The surface covered by this nanobody (VHH) was a set of strands and an adjoining glycine-rich loop on the DUF4873 domain-containing protein from Yinghuangia seranimata. It mixed small and aromatic side chains with charged ones. All structures and outcomes here were computed, and none was tested experimentally.

Target: MENYAGTATILAGGTSYPCTAELVAAEFGAGGTAEWGGRLSVEDPDTAWAVTDAADPHVRLDGGEGPFTVAEVEGDTVLRIVGAGPVPWRT

Starting nanobody: QVQLVESGGGLVQAGGSLRLSCAASGFAFRFFNMYWYRQAPGKEREWVAAIRADDGSTEYADSVKGRFTISRDNAKNTVYLQMNSLKPEDTAVYYCYVFNWGEYWGQGTQVTVSA

A model of the two together, with the target as the first chain:
């Protein structure tokens, strides 16, 4: 498995929110389909709610950005996400 | 905690059919792609099929295209593999797999296809 850990930015509803990302990735299938996801830790619960309500949230990393879905919220401020499309820290 | 339990394996003659099931628990199943793998004796584990969570689209290894069908039922947290036109080369332990912020495997179900 490949990992990313570091500061990042959530783009949601036209607003940018700082976060800390702890993400993992792996590739599966014949076409090199990537799975990625993990935890985005935000500053406060209002930010977590705003991101969860957003229609098309993205996370921006040093190497790129990618869309995600919030699957769970831990302890009000940690978003457990499932990423879509290419692994954002590879592009 | 993530658990995957396969069932439906058995002994079948070549040309026959089997349906495998994988019951999932301990995670929000509807958000995760699901995969089938298999491992024949003395061989490396190989990917067989995938089904996407977002649109239900499917992908298959060339060796099983047209014979196997993966499907899912989000209400039952279950993924299926319908295997038709079975060949002796399909003999293997079949594993359900999910990437849920880490790799998770079921214990496997044996499929044996006799000539």

Residues are numbered sequentially along each chain, not by an antibody scheme. Each candidate was built on the best design so far, called the parent, and compared with it.

Predicted binding for F32I/F99V was far weaker than for the parent. The binder's Phe32 (CDR1) had rested on target Val82, while Phe99 (CDR3) had spread over Met1, Val24, Ala25, Ala26, Phe28, Glu35 and Trp36. The candidate could not be placed reliably. Smaller side chains probably covered too little surface, though neither substitution could be blamed separately.

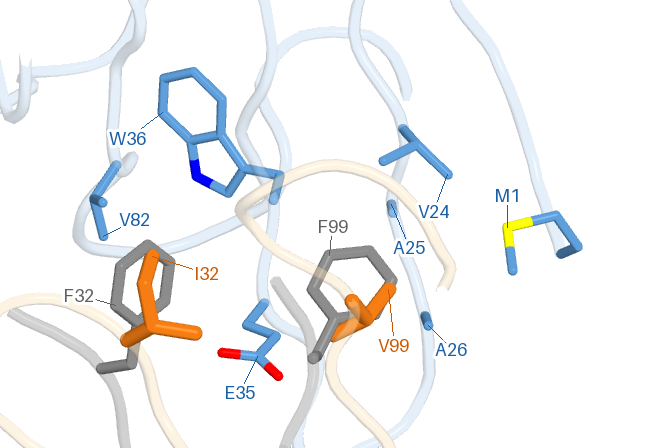
F32I/F99V near target Val24, Ala26, Glu35 and Val82, with old side chains gray, new ones orange and target residues blue. These views use one predicted model apiece and draw its polar contacts as dashes; some don't hold up in repeat predictions, and the text doesn't count them.

E59N was predicted to bind more tightly and became the parent. Glu59 in CDR2 had only grazed target Ala30 and Thr33, whereas the neutral amide of Asn59 hydrogen-bonded to the backbone of Gly31, a plausible source of the gain. The binder's framework Trp47 shifted from Gly29 to Gly31, and its Tyr35 lost contact with target Phe28.

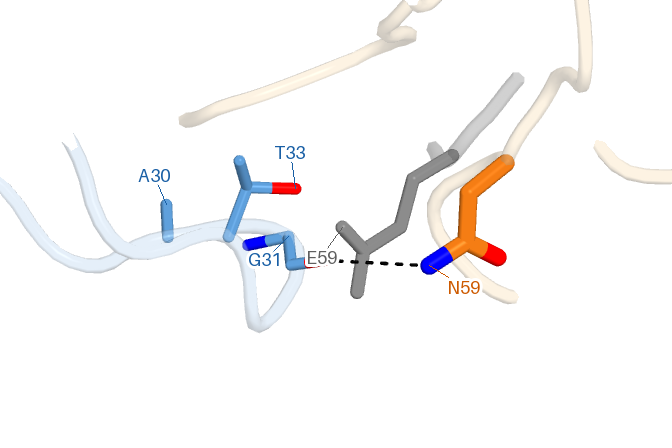
E59N beside target Ala30, Gly31 and Thr33.

With N33S/W101R, the modelled grip loosened greatly. The binder's Asn33 (CDR1) had hydrogen-bonded to target Glu35. Trp101 (CDR3) had lain against Gly37, Gly38, Ala71, Glu72, Arg80 and Ile81, with a hydrogen bond to the Ile81 backbone. No dependable pose emerged. Serine may have fallen short of Glu35, or the new arginine may have been repelled by target Arg39 and Arg80.

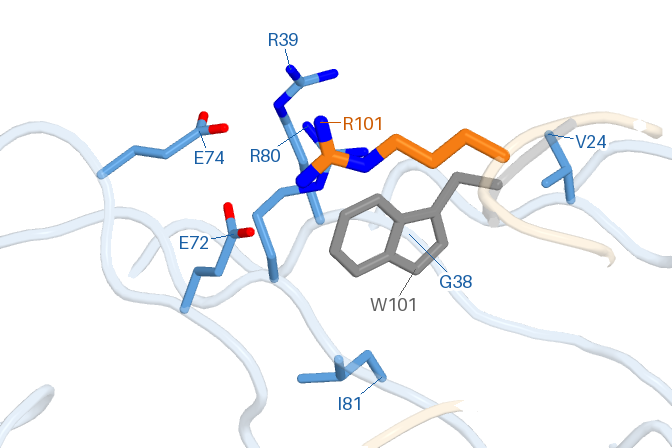
W101R laid onto the earlier design's pose, near target Arg39, Glu72, Arg80 and Ile81.

Y97M/W101E scored as a better binder in the prediction, and both substitutions were carried forward. In CDR3, Tyr97 had hardly reached target Ala26 and Phe28, but the flexible Met97 settled against Phe28. Glu101 traded the tryptophan's broad coverage for contact with Gly38 and salt bridges to Arg39 and Arg80. The binder's Tyr35 and Phe99 also regained Phe28, although Phe99 left Trp36, Trp47 returned to Gly29 and Asn59 lost its hydrogen bond. Charge pairing and closer packing could both have contributed.

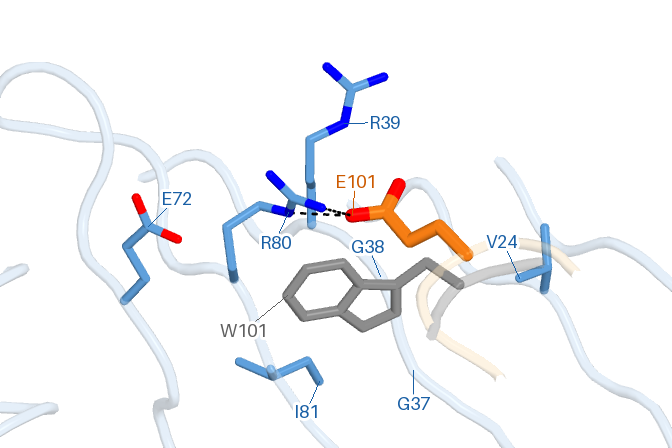
W101E among target Gly38, Arg39, Arg80 and Ile81.

N33Q led to a severe predicted impairment of binding. The binder's Asn33 had both touched and hydrogen-bonded to target Glu35, and with glutamine no reliable complex was found. Since the amide was retained, the extra methylene presumably put it out of position.

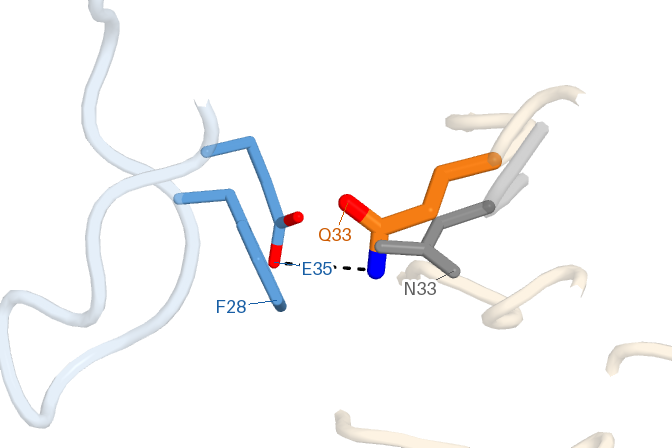
N33Q near target Phe28 and Glu35.

For F31M, predicted affinity fell sharply. Met31 in CDR1 lay on target Thr69 and Ala71 just as Phe31 had, so the contacts did not explain the drop. A flat, rigid ring may have suited these small residues better than a flexible chain.

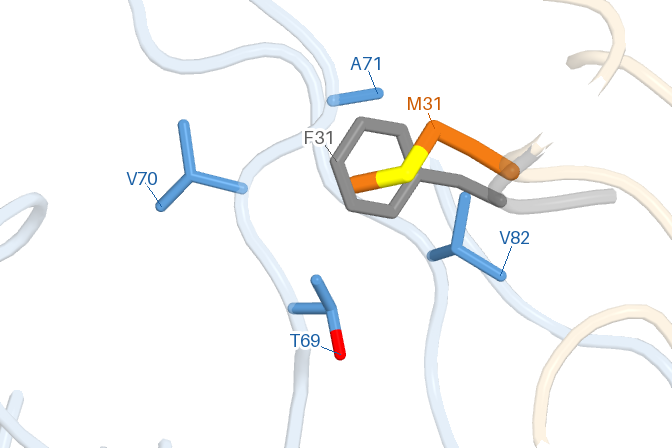
F31M beside target Thr69 and Ala71.

Computed binding strength for E101V was lower than for the parent. The binder's Val101 kept contact with target Gly38 but lost Arg39, and it had no charge to pair with either Arg39 or Arg80. The missing salt bridges were the likely cost.

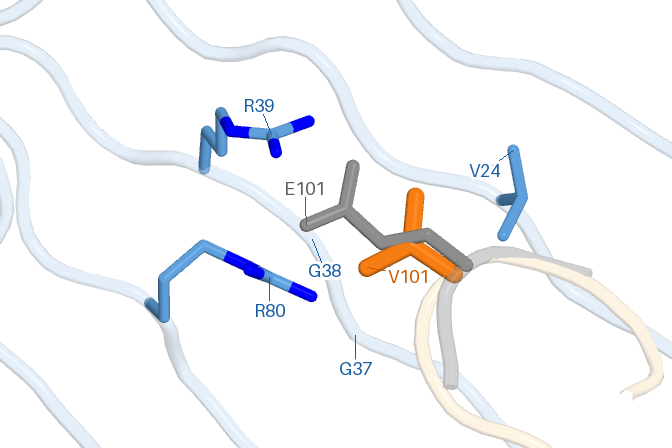
E101V near target Gly38, Arg39 and Arg80.

E101G was expected to bind much more loosely. With no side chain, the binder's Gly101 merely skimmed target Val24, Gly37 and Gly38. Phe99 picked up target Trp36, but that apparently could not replace the glutamate's salt bridges and packing.

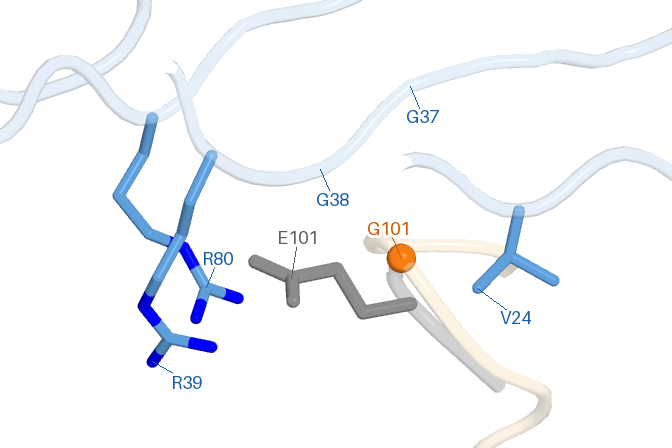
E101G near target Val24, Gly38, Arg39 and Arg80.

The predicted hold of E101T on the target also slackened greatly. The binder's Thr101 touched target Arg80 but gave up Gly38, Arg39 and the salt bridges. A short, neutral polar group seemed no substitute for a carboxylate, though the contacts left it unclear why threonine fared worse than valine.

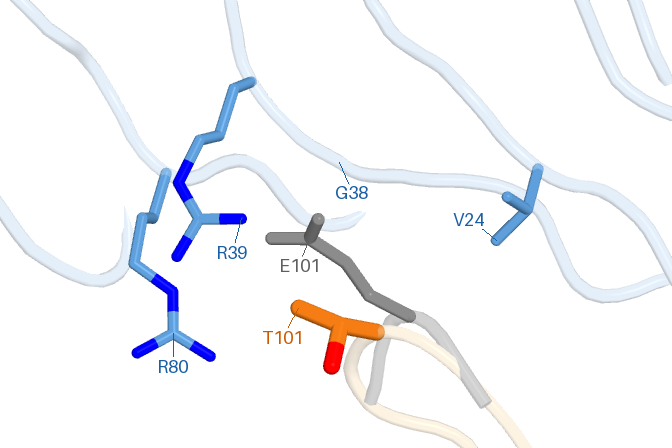
E101T near target Gly38, Arg39 and Arg80.

F99S came out far worse than the parent in predicted binding. The binder's Phe99 had covered target Val24, Ala25, Ala26, Phe28 and Glu35, and the serine candidate had no trustworthy placement. A small hydroxyl side chain probably left this largely nonpolar patch unfilled.

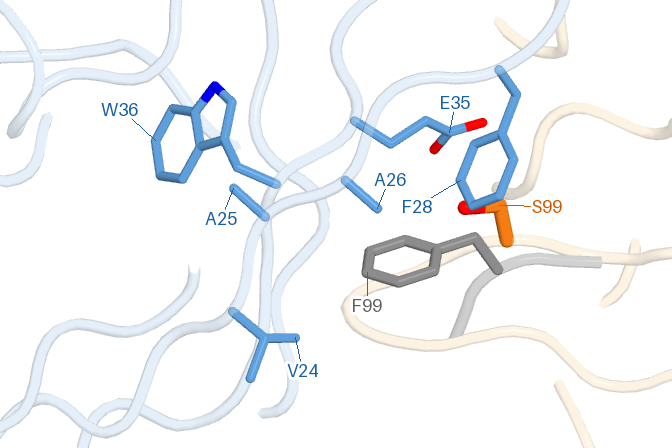
F99S laid onto the earlier design's pose, near target Val24, Ala26, Phe28 and Glu35.

After N33I, modelled binding was heavily impaired, and the pose became uncertain. Isoleucine could not supply the hydrogen bond that the binder's Asn33 had made to target Glu35. Together with the glutamine result, this suggested that the position needed both polarity and the right length.

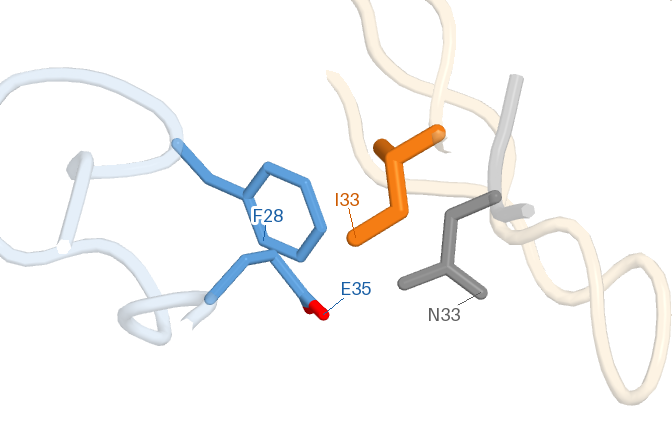
N33I near target Phe28 and Glu35.

For N59E/E103I, predicted affinity rose, and the pair entered the parent. The binder's position 59 returned to its starting glutamate, brushing target Thr33 where asparagine had brushed Ala30. In CDR3, Ile103 took over the contact that Glu103 had made with target Phe28. A hydrocarbon side chain plausibly suited that ring better than a charged one, though the substitutions were not tried separately on this parent.

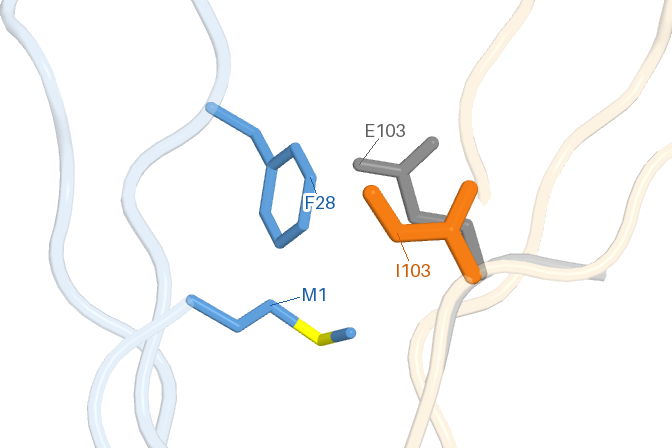
E103I beside target Met1 and Phe28.

Binding of Y35V/F99L appeared far weaker in the model. In CDR1, Val35 still touched target Phe28 but lost the tyrosine's packing and hydrogen bond with Glu35. The binder's Leu99 kept much of the phenylalanine's patch and added Trp36, yet missed Met1 and Phe28. Met97 and Ile103 also left Phe28, and Asn33 shifted its packing from Glu35 to Phe28. New contacts between binder Ala28 and target Glu72 apparently did not compensate.

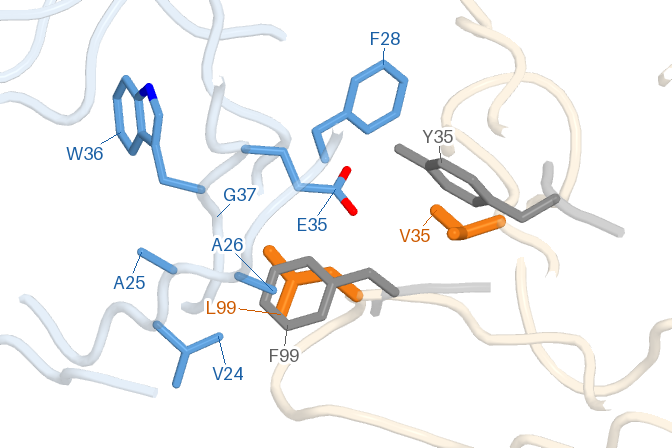
Y35V/F99L near target Val24, Ala26, Phe28, Glu35 and Trp36.

F99Y/G102F was predicted to be much looser than the parent. The binder's Tyr99 held target Ala26, Phe28 and Glu35 but lost Met1, Val24 and Ala25. Gly102 (CDR3) had lightly touched Met1 and Val24, whereas Phe102 found no stable partner. Glu101 no longer lay against Gly38 and Arg39, and Phe32 left Ala71, although Tyr35 and Glu59 gained contacts with target Thr33. Either the added hydroxyl or the added ring could have unsettled CDR3.

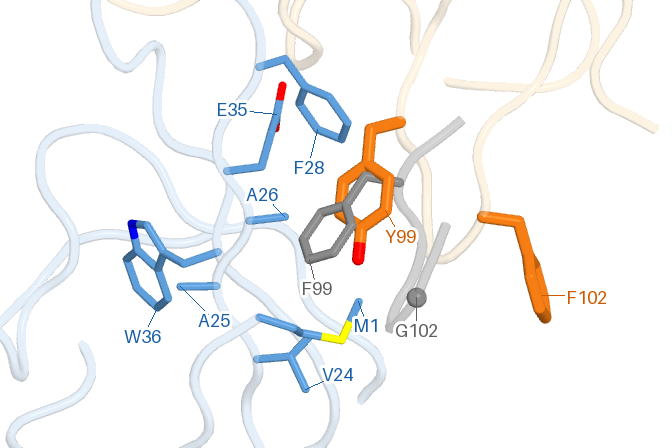
F99Y/G102F near target Met1, Val24, Ala26, Phe28 and Glu35.

With R52F/E101G, the computed grip weakened greatly, and the binder shifted on the target. In CDR2, Phe52 reached target Phe28, where Arg52 had only grazed Thr33. Gly101 replaced the salt bridges with a backbone-to-backbone hydrogen bond to Gly38. The binder's Tyr37, Trp47 and Phe99 gained contacts with Glu27, Phe28 and Trp36 respectively, but Phe31 and Phe32 came away from the Thr69/Ala71 patch. E101G alone had already been costly, so the effect of R52F remained unknown.

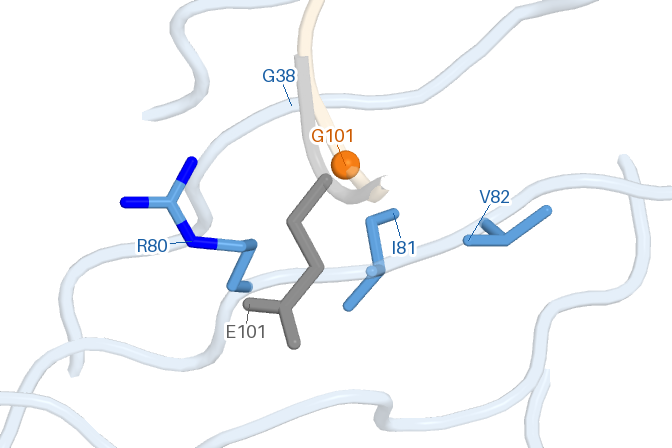
E101G with the old binder laid onto the new pose, near target Gly38, Arg80, Ile81 and Val82.

Y35H improved predicted binding and was kept. Like tyrosine, the binder's His35 lay against target Phe28 and hydrogen-bonded to Glu35, although it no longer packed against that glutamate. The contacts gave no clear reason for the gain, but the smaller ring may have served both partners with less crowding.

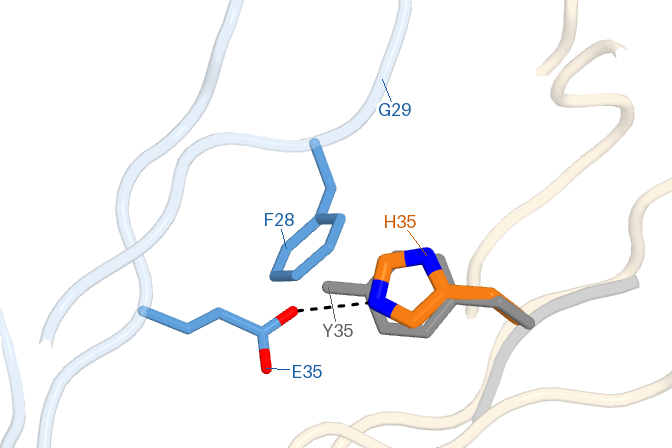
Y35H beside target Phe28, Gly29 and Glu35.

F99N brought a large predicted loss of binding, with no credible pose. The binder's Phe99 had spanned target Met1, Val24, Ala25, Ala26, Phe28 and Glu35. Like serine, asparagine was probably too small and polar for that surface.

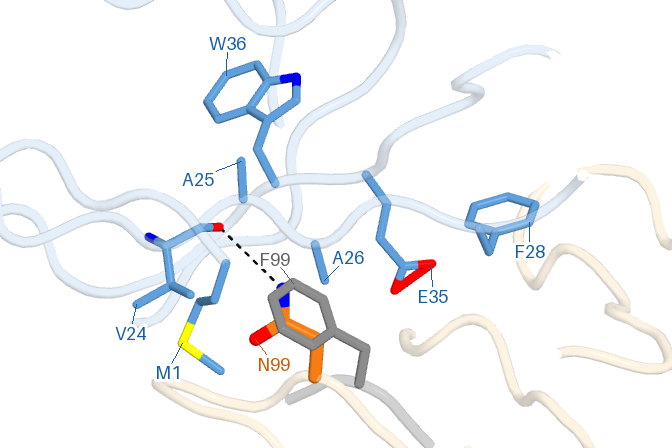
F99N near target Met1, Val24, Ala26, Phe28 and Glu35.

The best design overall carried Y35H/Y97M/W101E/E103I relative to the start. It was predicted to bind far better than the starting nanobody, and its interface was modelled with confidence.

Final nanobody: QVQLVESGGGLVQAGGSLRLSCAASGFAFRFFNMHWYRQAPGKEREWVAAIRADDGSTEYADSVKGRFTISRDNAKNTVYLQMNSLKPEDTAVYYCMVFNEGIYWGQGTQVTVSA

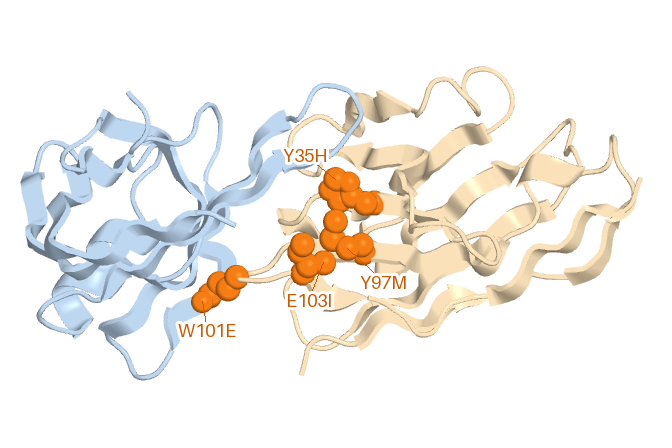
The final complex, with the target pale blue, the binder pale orange and side chains that differ from the start as orange spheres.

The predictions favored a binder that surrounded target Phe28 with hydrophobic and aromatic side chains. Phe99 was central, also covering Met1 and Val24 to Ala26, and every candidate that replaced it did far worse, although only serine and asparagine were tried alone. Met97, Ile103 and His35 completed the packing around Phe28. Target Glu35 called for well-placed hydrogen-bond donors, supplied by Asn33 and His35. Target Arg39 and Arg80 were best met by glutamate at binder position 101, with the neighboring Asn100 also hydrogen-bonding to Arg80.

Further out, the models preferred phenylalanine to methionine at binder position 31, over target Thr69 and Ala71. Phe32 lay on Ala71 and Val82, and Trp47 on Gly29 and Ala30, though neither was tested in isolation. Position 59 appeared peripheral and accepted either glutamate or asparagine. The substitutions the predictions most clearly argued against were small polar residues at 99, a longer or nonpolar side chain at 33, methionine at 31, and small neutral residues in place of Glu101.